# Nanobody mutations at the interface with a Rickettsiales acyl carrier protein

The target was an acyl carrier protein from Rickettsiales.

Target sequence: MSENIEQKIIAPSVDTLKNDDVKALDRAKIEQKIIQIVAETLRIDETKISLGSKFGDDLAADSLDLVELMMAIEEAFKCDIPDTETKKISTVADAVDYVTKHLNS

Starting nanobody (VHH) binder, numbered sequentially: QVQLVESGGGLVQAGGSLRLSCVVSGSTLSDVRMGWYRQAPGKQRELVAAILTGGTPLYVDSVKGRFTISKDNAKKTVYLQMNSLKPEDTADYFCNLKDYDRGRDEVWGQGTQVTVSS

The two are predicted to dock like this:
């Protein structure tokens, strides 16, 4: 099962033997999905969300908004985000990093 | 204009039960977050329980298994059933609503006093 750059990178479920370009594509898809989840959960325009956006300061999310957001991310990616990790996630990029790390492990 | 009116507080012996009600006017309960908070004398207001916009209830550890938050969409009412009450539960209890259809505005009720005697 060889890993071509073209998209046979097709199924992220083919998790073996990936190169840097495949990982970048997977991250980009994770990023896009997380931005969508943030927009839907917080009821804000996607165009106002960037990787550097801080949930509290920039997007006006309170602590319960963050709980609901993390739950939505857990459901979308079928991953687990413990409360201790939720406290470390302050930007959109932090959420992308966490999900990317835990999907690839 | 959204308004919240709490009721159901009172004096109760430890081990007893109370049910708090929060009647909402000026909004539906379909795209809002509802919560109960409490403030004991000399303390900061703290979360007790919430119903998230997706309907999931959340509880702080000190009340899990004793308190139940629920809502009745037809009556526009949110409840907090409080069982096995302890003196430490003595506080003013406040209903809170966050309306995600209307600018994510927060609204607070006036509070209802719960006093648990030993």
């Amino acid at each position: 099962m060889s890993e071509n750059i073209e998209q046979k990178i097709i199924a992220p479920s083919v998790d073996t033997l990936k190169n840097d370009d495949v990982k970048a594509l997977d991250r980009a898809k994770i990023e896009q999905k997380i931005i969508q989840i943030v927009a839907e959960t917080l009821r804000i325009d996607e165009t106002k969300i960037s990787l550097g956006s801080k949930f509290g300061d920039d997007l006006a999310a309170d602590s319960l908004d963050l709980v609901e957001l993390m739950m939505a991310i857990e459901e979308a990616f079928k991953c687990d985000i413990p409360d201790t990790e939720t406290k470390k996630i302050s930007t959109v990029a932090d959420a992308v990093d966490y999900v990317t790390k835990h999907l690839n492990s | 204009q959204v308004q919240l009116v709490e009721s159901g507080g009172g004096l109760v012996q430890a081990g007893g039960s109370l049910r708090l009600s929060c009647v909402v006017s000026g909004s539906t309960l379909s795209d809002v977050r509802m919560g109960w908070y409490r403030q004991a004398p000399g303390k900061q207001r703290e979360l007790v329980a919430a119903i998230l916009t997706g309907g999931t209830p959340l509880y702080v550890d000190s009340v899990k298994g004793r308190f139940t938050i629920s809502k009745d969409n037809a009556k526009k009412t949110v409840y907090l059933q409080m069982n096995s009450l302890k003196p430490e539960d003595t506080a003013d209890y406040f209903c809170n609503l966050k309306d995600y259809d209307r600018g994510r505005d927060e609204v607070w009720g006036q509070g209802t006093q719960v006093t648990v005697s030993s």

All structures and effects on binding described here were computed, and none was tested experimentally.

## L52R + T53P

The starting binder served as the initial template. In its CDR2, L52 packed against target E68, while T53 contacted the same glutamate through packing and hydrogen bonds, including a backbone bond. L52R + T53P was judged a major loss for predicted binding and was discarded. No reliable pose emerged. Proline lacks both a backbone NH and a hydroxyl, which may have cost the bonds to E68, although the bulky R52 could also have contributed.

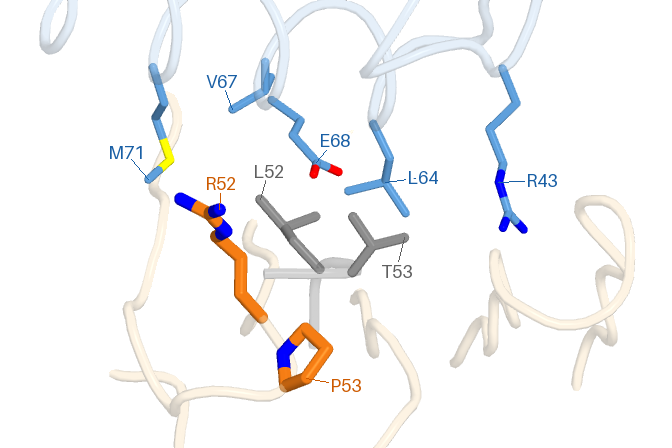
L52R + T53P near target R43, L64, V67, E68 and M71, with old side chains in gray, new ones in orange and target residues in blue. These views use one predicted model apiece and draw its polar contacts as dashes; the text goes by what most predictions agree on, which may be fewer bonds.

## T53R + K98T

Binder T53 hydrogen-bonded to target E68, and K98 in CDR3 formed salt bridges with target D62 and D65. The models indicated that T53R + K98T would greatly improve binding, and this design became the template.

R53 kept the backbone bond to E68, added a salt bridge to it and hydrogen-bonded to the backbone of target T41, despite approaching the like charge of target R43. T98 made no persistent contact, but binder R104 gained a salt bridge with D65. Arginine's reach and charge plausibly suited this acidic site, and R104 may have compensated for the lost lysine. Neither mutation was examined alone.

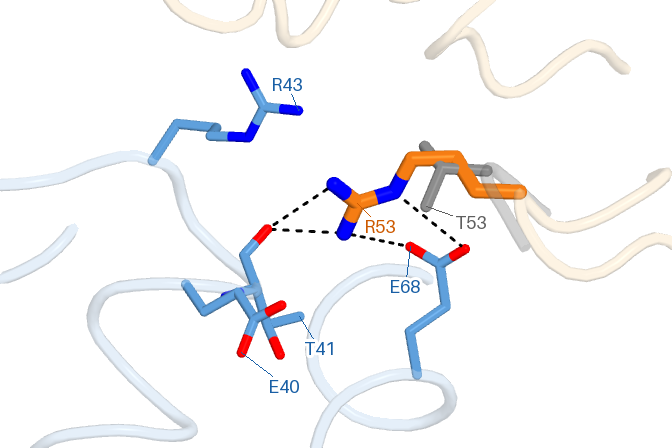
T53R beside target E40, T41, R43 and E68.

## R33S + L58D

R33 in the binder's CDR1 formed salt bridges with target D62 and D65 and packed against target L64. L58 in CDR2 rested on target L64 and V67. As a result of R33S + L58D, predicted affinity fell sharply, and the template was retained. The binder could not be placed with confidence. Serine removed a positive charge facing the aspartates, while D58 brought a negative charge to a nonpolar patch; either could have been costly.

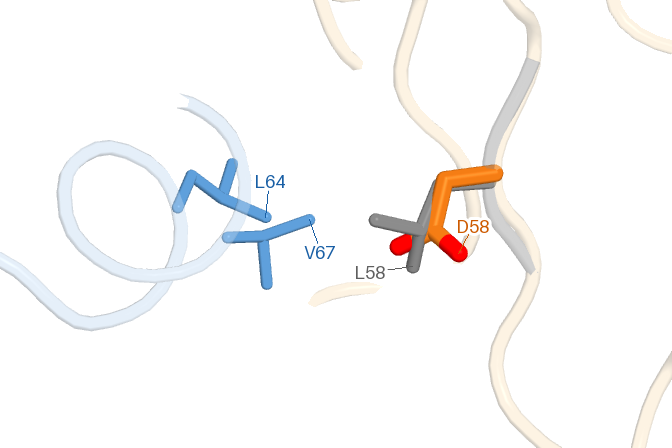
L58D, superimposed on the template's pose, with target L64 and V67.

## L58V + R104W

Binder L58 contacted target L64 and V67. R104 in CDR3 hydrogen-bonded to the backbone of target L42, L59 and A60, packed against L42 and A60, and paired with D65. When L58V + R104W was modeled, the complex was strongly destabilized, and the design was dropped. Its pose was uncertain. Tryptophan could not reproduce arginine's charge or its spread of hydrogen-bond donors, a likely problem, though this design did not separate that effect from the shortening at position 58.

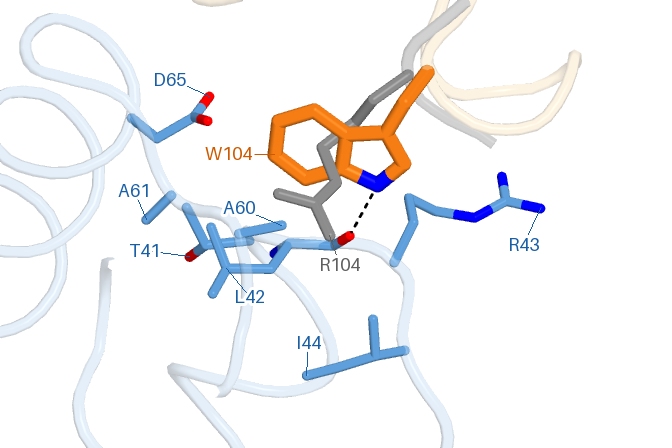
R104W among target T41, L42, R43, I44, A60, A61 and D65.

## D99P + Y100L

In the binder's CDR3, D99 had no lasting target contact, whereas Y100 packed against target R43 and D65 and hydrogen-bonded to D65. D99P + Y100L rated as a severe setback for predicted binding and was not kept. No dependable complex was obtained. Leucine lacked the ring and hydroxyl behind those contacts, and proline may have distorted the loop.

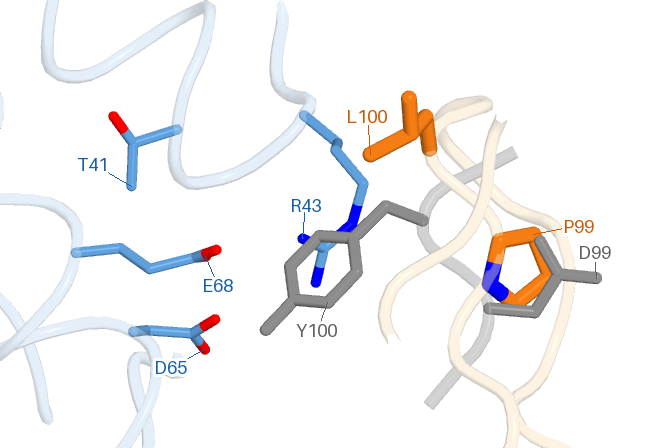
D99P + Y100L with target T41, R43, D65 and E68.

## R33H + L58M

Binder R33 bridged target D62 and D65, and L58 covered target L64 and V67. Were R33H + L58M introduced, binding would be expected to weaken greatly, so the template stood. The models did not settle on a pose. Methionine preserved nonpolar character, making histidine the more likely cause: it is shorter than arginine and mostly uncharged at neutral pH.

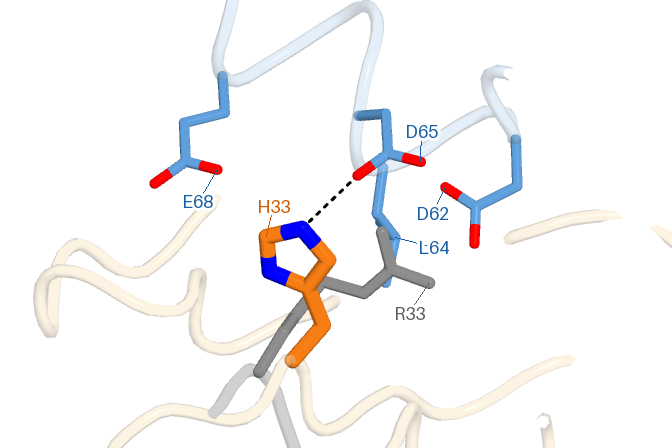
R33H facing target D62, L64, D65 and E68.

## L52R + R104L

Binder L52 lay against target E68, and R104 engaged target D65 and the backbone of L42, L59 and A60. L52R + R104L caused a steep drop in computed affinity and was rejected. No credible binding mode remained. A leucine side chain at 104 could supply neither hydrogen bonds nor a salt bridge, and R52 may have crowded CDR2.

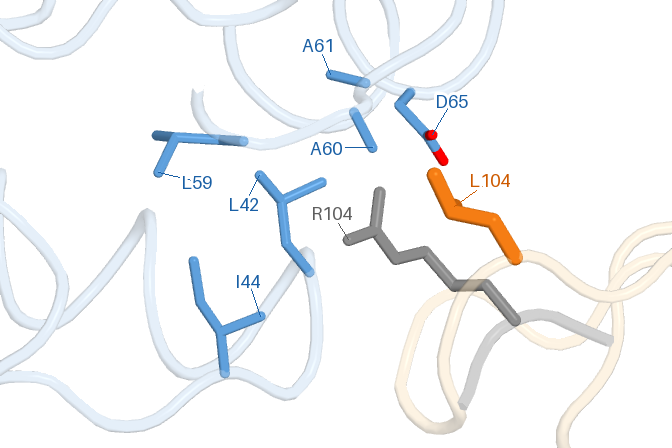
R104L, overlaid on the template's pose, with target L42, I44, L59, A60, A61 and D65.

## R53M + D101E

Binder R53 bonded to target E68 and the T41 backbone, while D101 in CDR3 formed a salt bridge with target R43. With R53M + D101E, the modeled complex was less stable, and the template was unchanged.

E101 preserved the bridge. M53 packed against R43 and kept the backbone bond to E68, and binder G54 gained a backbone bond to E68 as well. The salt bridge to E68 and the bond to T41 disappeared, however, which probably outweighed any relief of repulsion from R43.

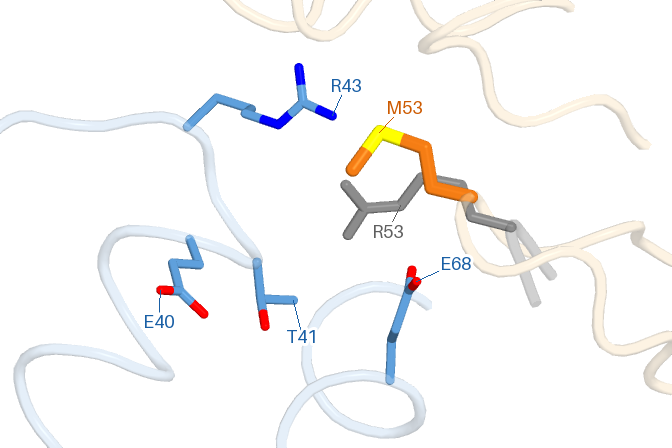
R53M near target E40, T41, R43 and E68.

## D31N + R53S

D31 in the binder's CDR1 formed a salt bridge with target R43, and R53 linked target T41 and E68. D31N + R53S counted as a loss for predicted binding and was set aside.

N31 hydrogen-bonded to R43, and binder D101 lost its bridge to that residue. S53 hydrogen-bonded to E68, joined by the backbone of binder G54, but offered no charge and did not reach T41. Together with the methionine design, this suggested that arginine's length and charge mattered at 53, although weaker pairing with R43 could have contributed.

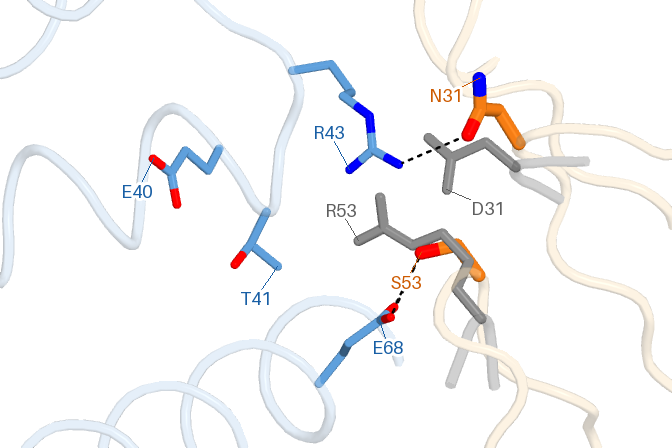
D31N + R53S with target E40, T41, R43 and E68.

## D31Y + T56F

Binder D31 paired with target R43, and T56 in CDR2 packed against target M71. The models suggested that D31Y + T56F would leave binding essentially unchanged, and the template was kept. Y31 packed against R43 in place of the salt bridge, while F56 still contacted M71. Both positions appeared to tolerate aromatic rings, unless opposing effects had canceled.

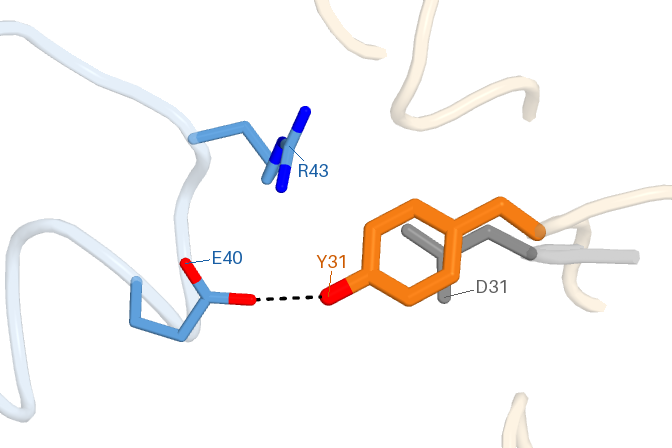
D31Y beside target E40 and R43.

## L52I + Y100R

Binder L52 packed on target E68, and Y100 lay against target R43 and D65, hydrogen-bonding to the latter. Following L52I + Y100R, predicted affinity decreased markedly, and the design was abandoned. Its placement on the target was unreliable. Although arginine could in principle pair with D65, it replaced a flat ring with a positive charge near R43. Isoleucine's branching close to the backbone may also have disturbed packing.

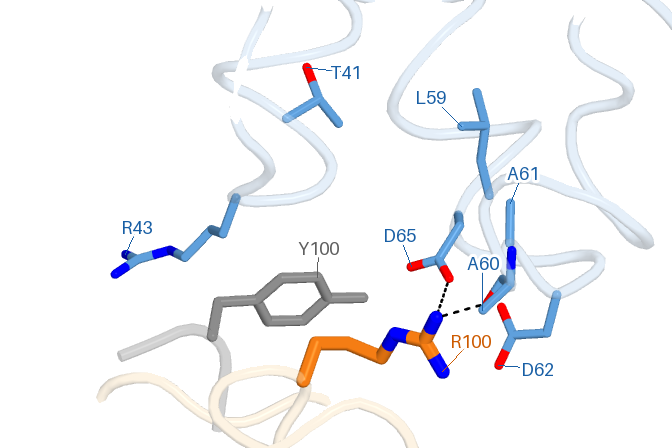
Y100R with target T41, R43, L59, A60, A61, D62 and D65.

## D31N + L58V

Binder D31 formed a salt bridge with target R43, and L58 touched target L64 and V67. When D31N + L58V was modeled, the complex was stabilized, and this design became the template, retaining T53R + K98T.

N31 only grazed R43, and V58 packed against L64 but no longer against V67. These reduced contacts did not explain the gain, which could not be assigned to either mutation. Both had appeared in poorer designs, so their earlier partners, R53S and R104W, now seemed the likelier causes of those losses.

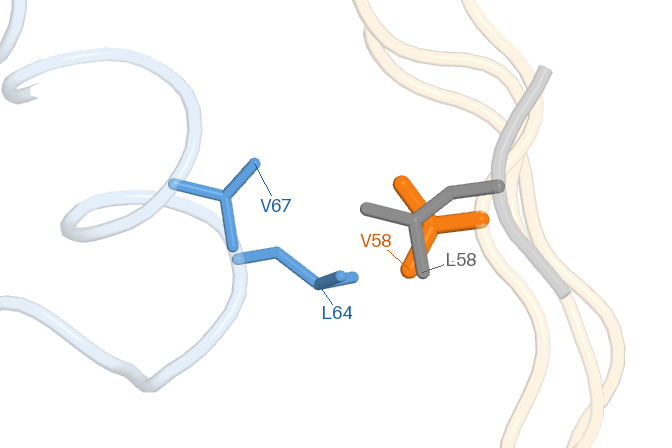
L58V next to target L64 and V67.

## N31D + R104V

Binder N31 made only marginal contact with target R43, while R104 held target D65 and the backbone of L42, L59 and A60. N31D + R104V was assessed as highly unfavorable for predicted binding and was discarded. No well-defined pose was found. Because aspartate at 31 had been compatible with earlier templates, the likelier cause was valine, which was too short and nonpolar to replace the arginine's bonds.

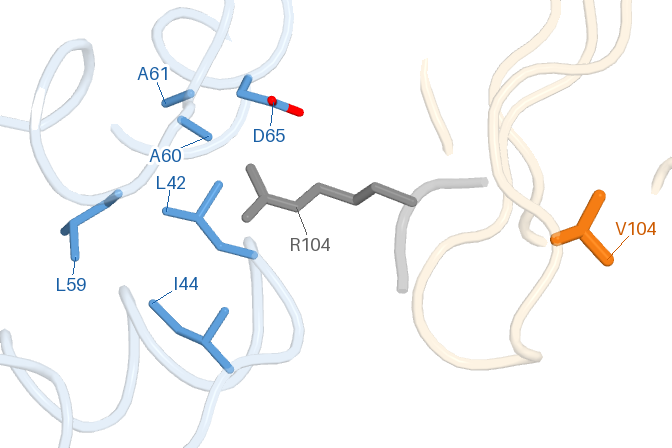
R104V, placed on the template's pose, with target L42, I44, L59, A60, A61 and D65.

## R33V + D101P

Binder R33 paired with target D62 and D65, and D101 with target R43. If made, R33V + D101P would be expected to compromise binding severely, so the template remained. The binder's position was unresolved. Both mutations removed a charge that complemented the target, and proline may additionally have constrained CDR3.

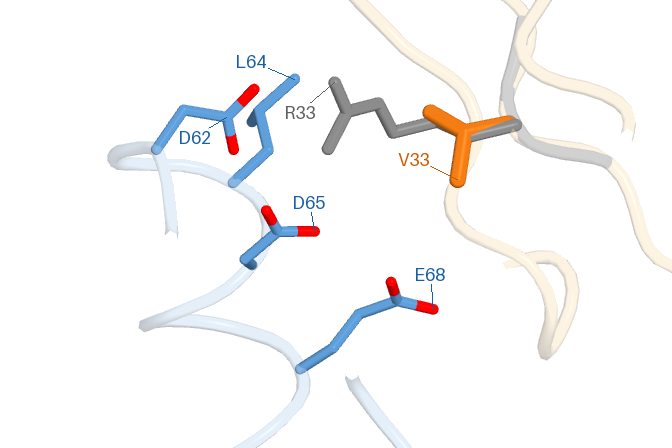
R33V, superimposed on the template's pose, with target D62, L64, D65 and E68.

## L52R + Y100F

In this template, binder L52 packed against target L64 as well as E68, and Y100 contacted target R43 and D65. L52R + Y100F lowered computed affinity substantially and was not adopted. No trustworthy pose resulted. Phenylalanine kept the ring but lacked the hydroxyl for bonding to D65. Arginine at 52, present only in much poorer designs, may have fitted badly against L64, so the hydroxyl's own importance remained uncertain.

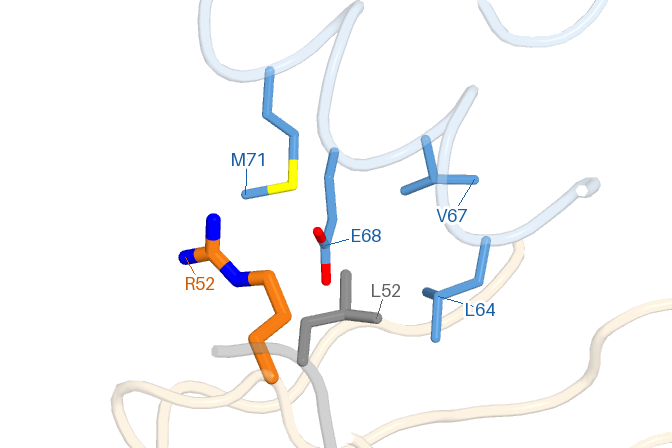
L52R near target L64, V67, E68 and M71.

## G54S + R104K

G54 in the binder's CDR2 lightly brushed target E68, and R104 bonded to target D65 and the backbone of L42, L59 and A60. Modeling G54S + R104K gave a less stable complex, and the template was retained.

S54 likewise made little contact. K104 kept the salt bridge to D65 and the bond to A60, but lost those to L42 and L59. Positive charge seemed sufficient to preserve the pose, while the fuller network probably needed arginine's broad guanidinium group. A cost from replacing the flexible glycine could not be excluded.

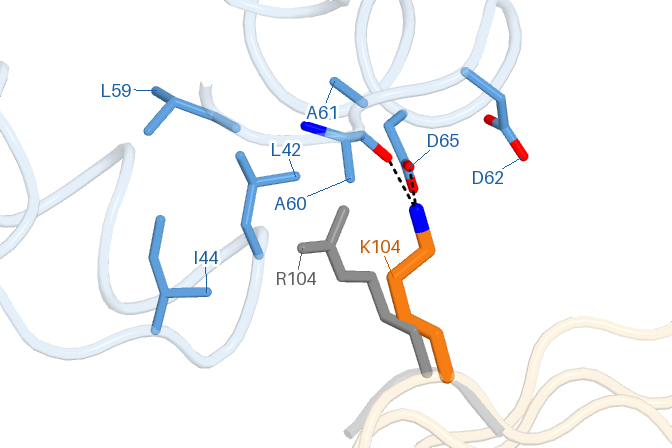
R104K among target L42, I44, L59, A60, A61, D62 and D65.

## N31Q + R33Y

Binder N31 scarcely reached target R43, whereas R33 bridged target D62 and D65 and packed on L64. N31Q + R33Y amounted to a large loss in predicted binding and was rejected. The pose could not be established. Position 31 had accommodated varied side chains, which pointed to Y33: tyrosine offered bulk and a hydroxyl but no charge for the aspartates.

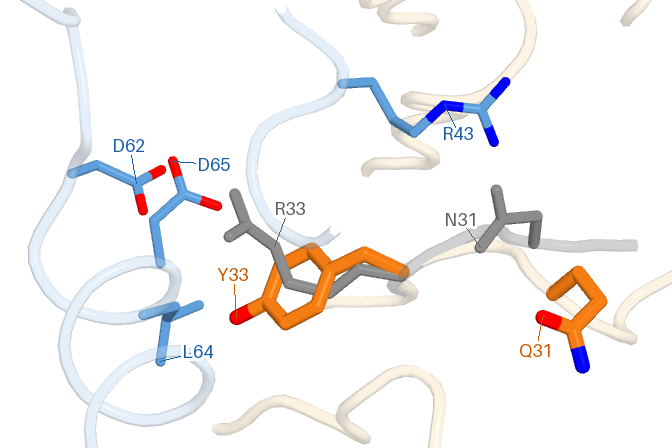
N31Q + R33Y, overlaid on the template's pose, with target R43, D62, L64 and D65.

## R33S + Y100K

Binder R33 and Y100 both engaged target D65, with R33 also contacting target D62 and L64, and Y100 target R43. R33S + Y100K would, by prediction, greatly impair binding, and the template was kept. No convincing complex formed in the models. Lysine at 100 apparently could not replace the charge removed at 33, and it also sacrificed the ring that packed against R43.

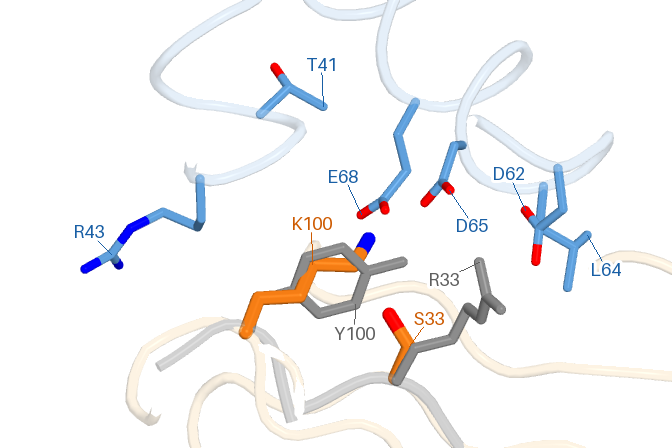
R33S + Y100K, placed on the template's pose, with target T41, R43, D62, L64, D65 and E68.

## Final design and target preferences

The best design carried D31N + T53R + L58V + K98T. Its interface was modeled with confidence, and its predicted binding was far better than that of the starting binder.

Final sequence: QVQLVESGGGLVQAGGSLRLSCVVSGSTLSNVRMGWYRQAPGKQRELVAAILRGGTPVYVDSVKGRFTISKDNAKKTVYLQMNSLKPEDTADYFCNLTDYDRGRDEVWGQGTQVTVSS

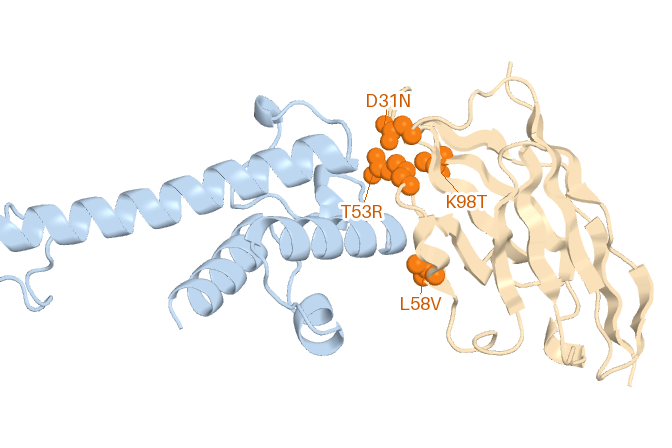
The whole final complex, with the target in pale blue, the binder in pale orange and side chains that differ from the start as orange spheres.

The predictions favored binder arginines at three positions facing the target's acidic surface. R33 paired with target D62 and D65, R53 linked target E68 to the T41 backbone, and R104 joined target D65 to the backbone of L42, L59 and A60. Every design that replaced one of these arginines fared worse, even with lysine at 104. Positive charge was not favored everywhere: K98 was dispensable alongside T53R, and designs with arginine at 52, or arginine or lysine at 100, did poorly.

Around these charges, the models favored tyrosine at binder position 100, packing on target R43 and hydrogen-bonding to D65, and an acidic residue at 101 to pair with R43. Target L64 was covered by the binder's nonpolar framework L47 and CDR2 residues A50, L52 and V58, while binder T56 contacted target M71. Positions 31 and 56 appeared the most permissive.

The predictions therefore argued against removing the three arginines or Y100, placing charges at binder positions 52 or 58, and introducing proline at 53, 99 or 101. Because mutations were always made in pairs, these preferences remained inferences, best supported where different substitutions at one position gave the same result.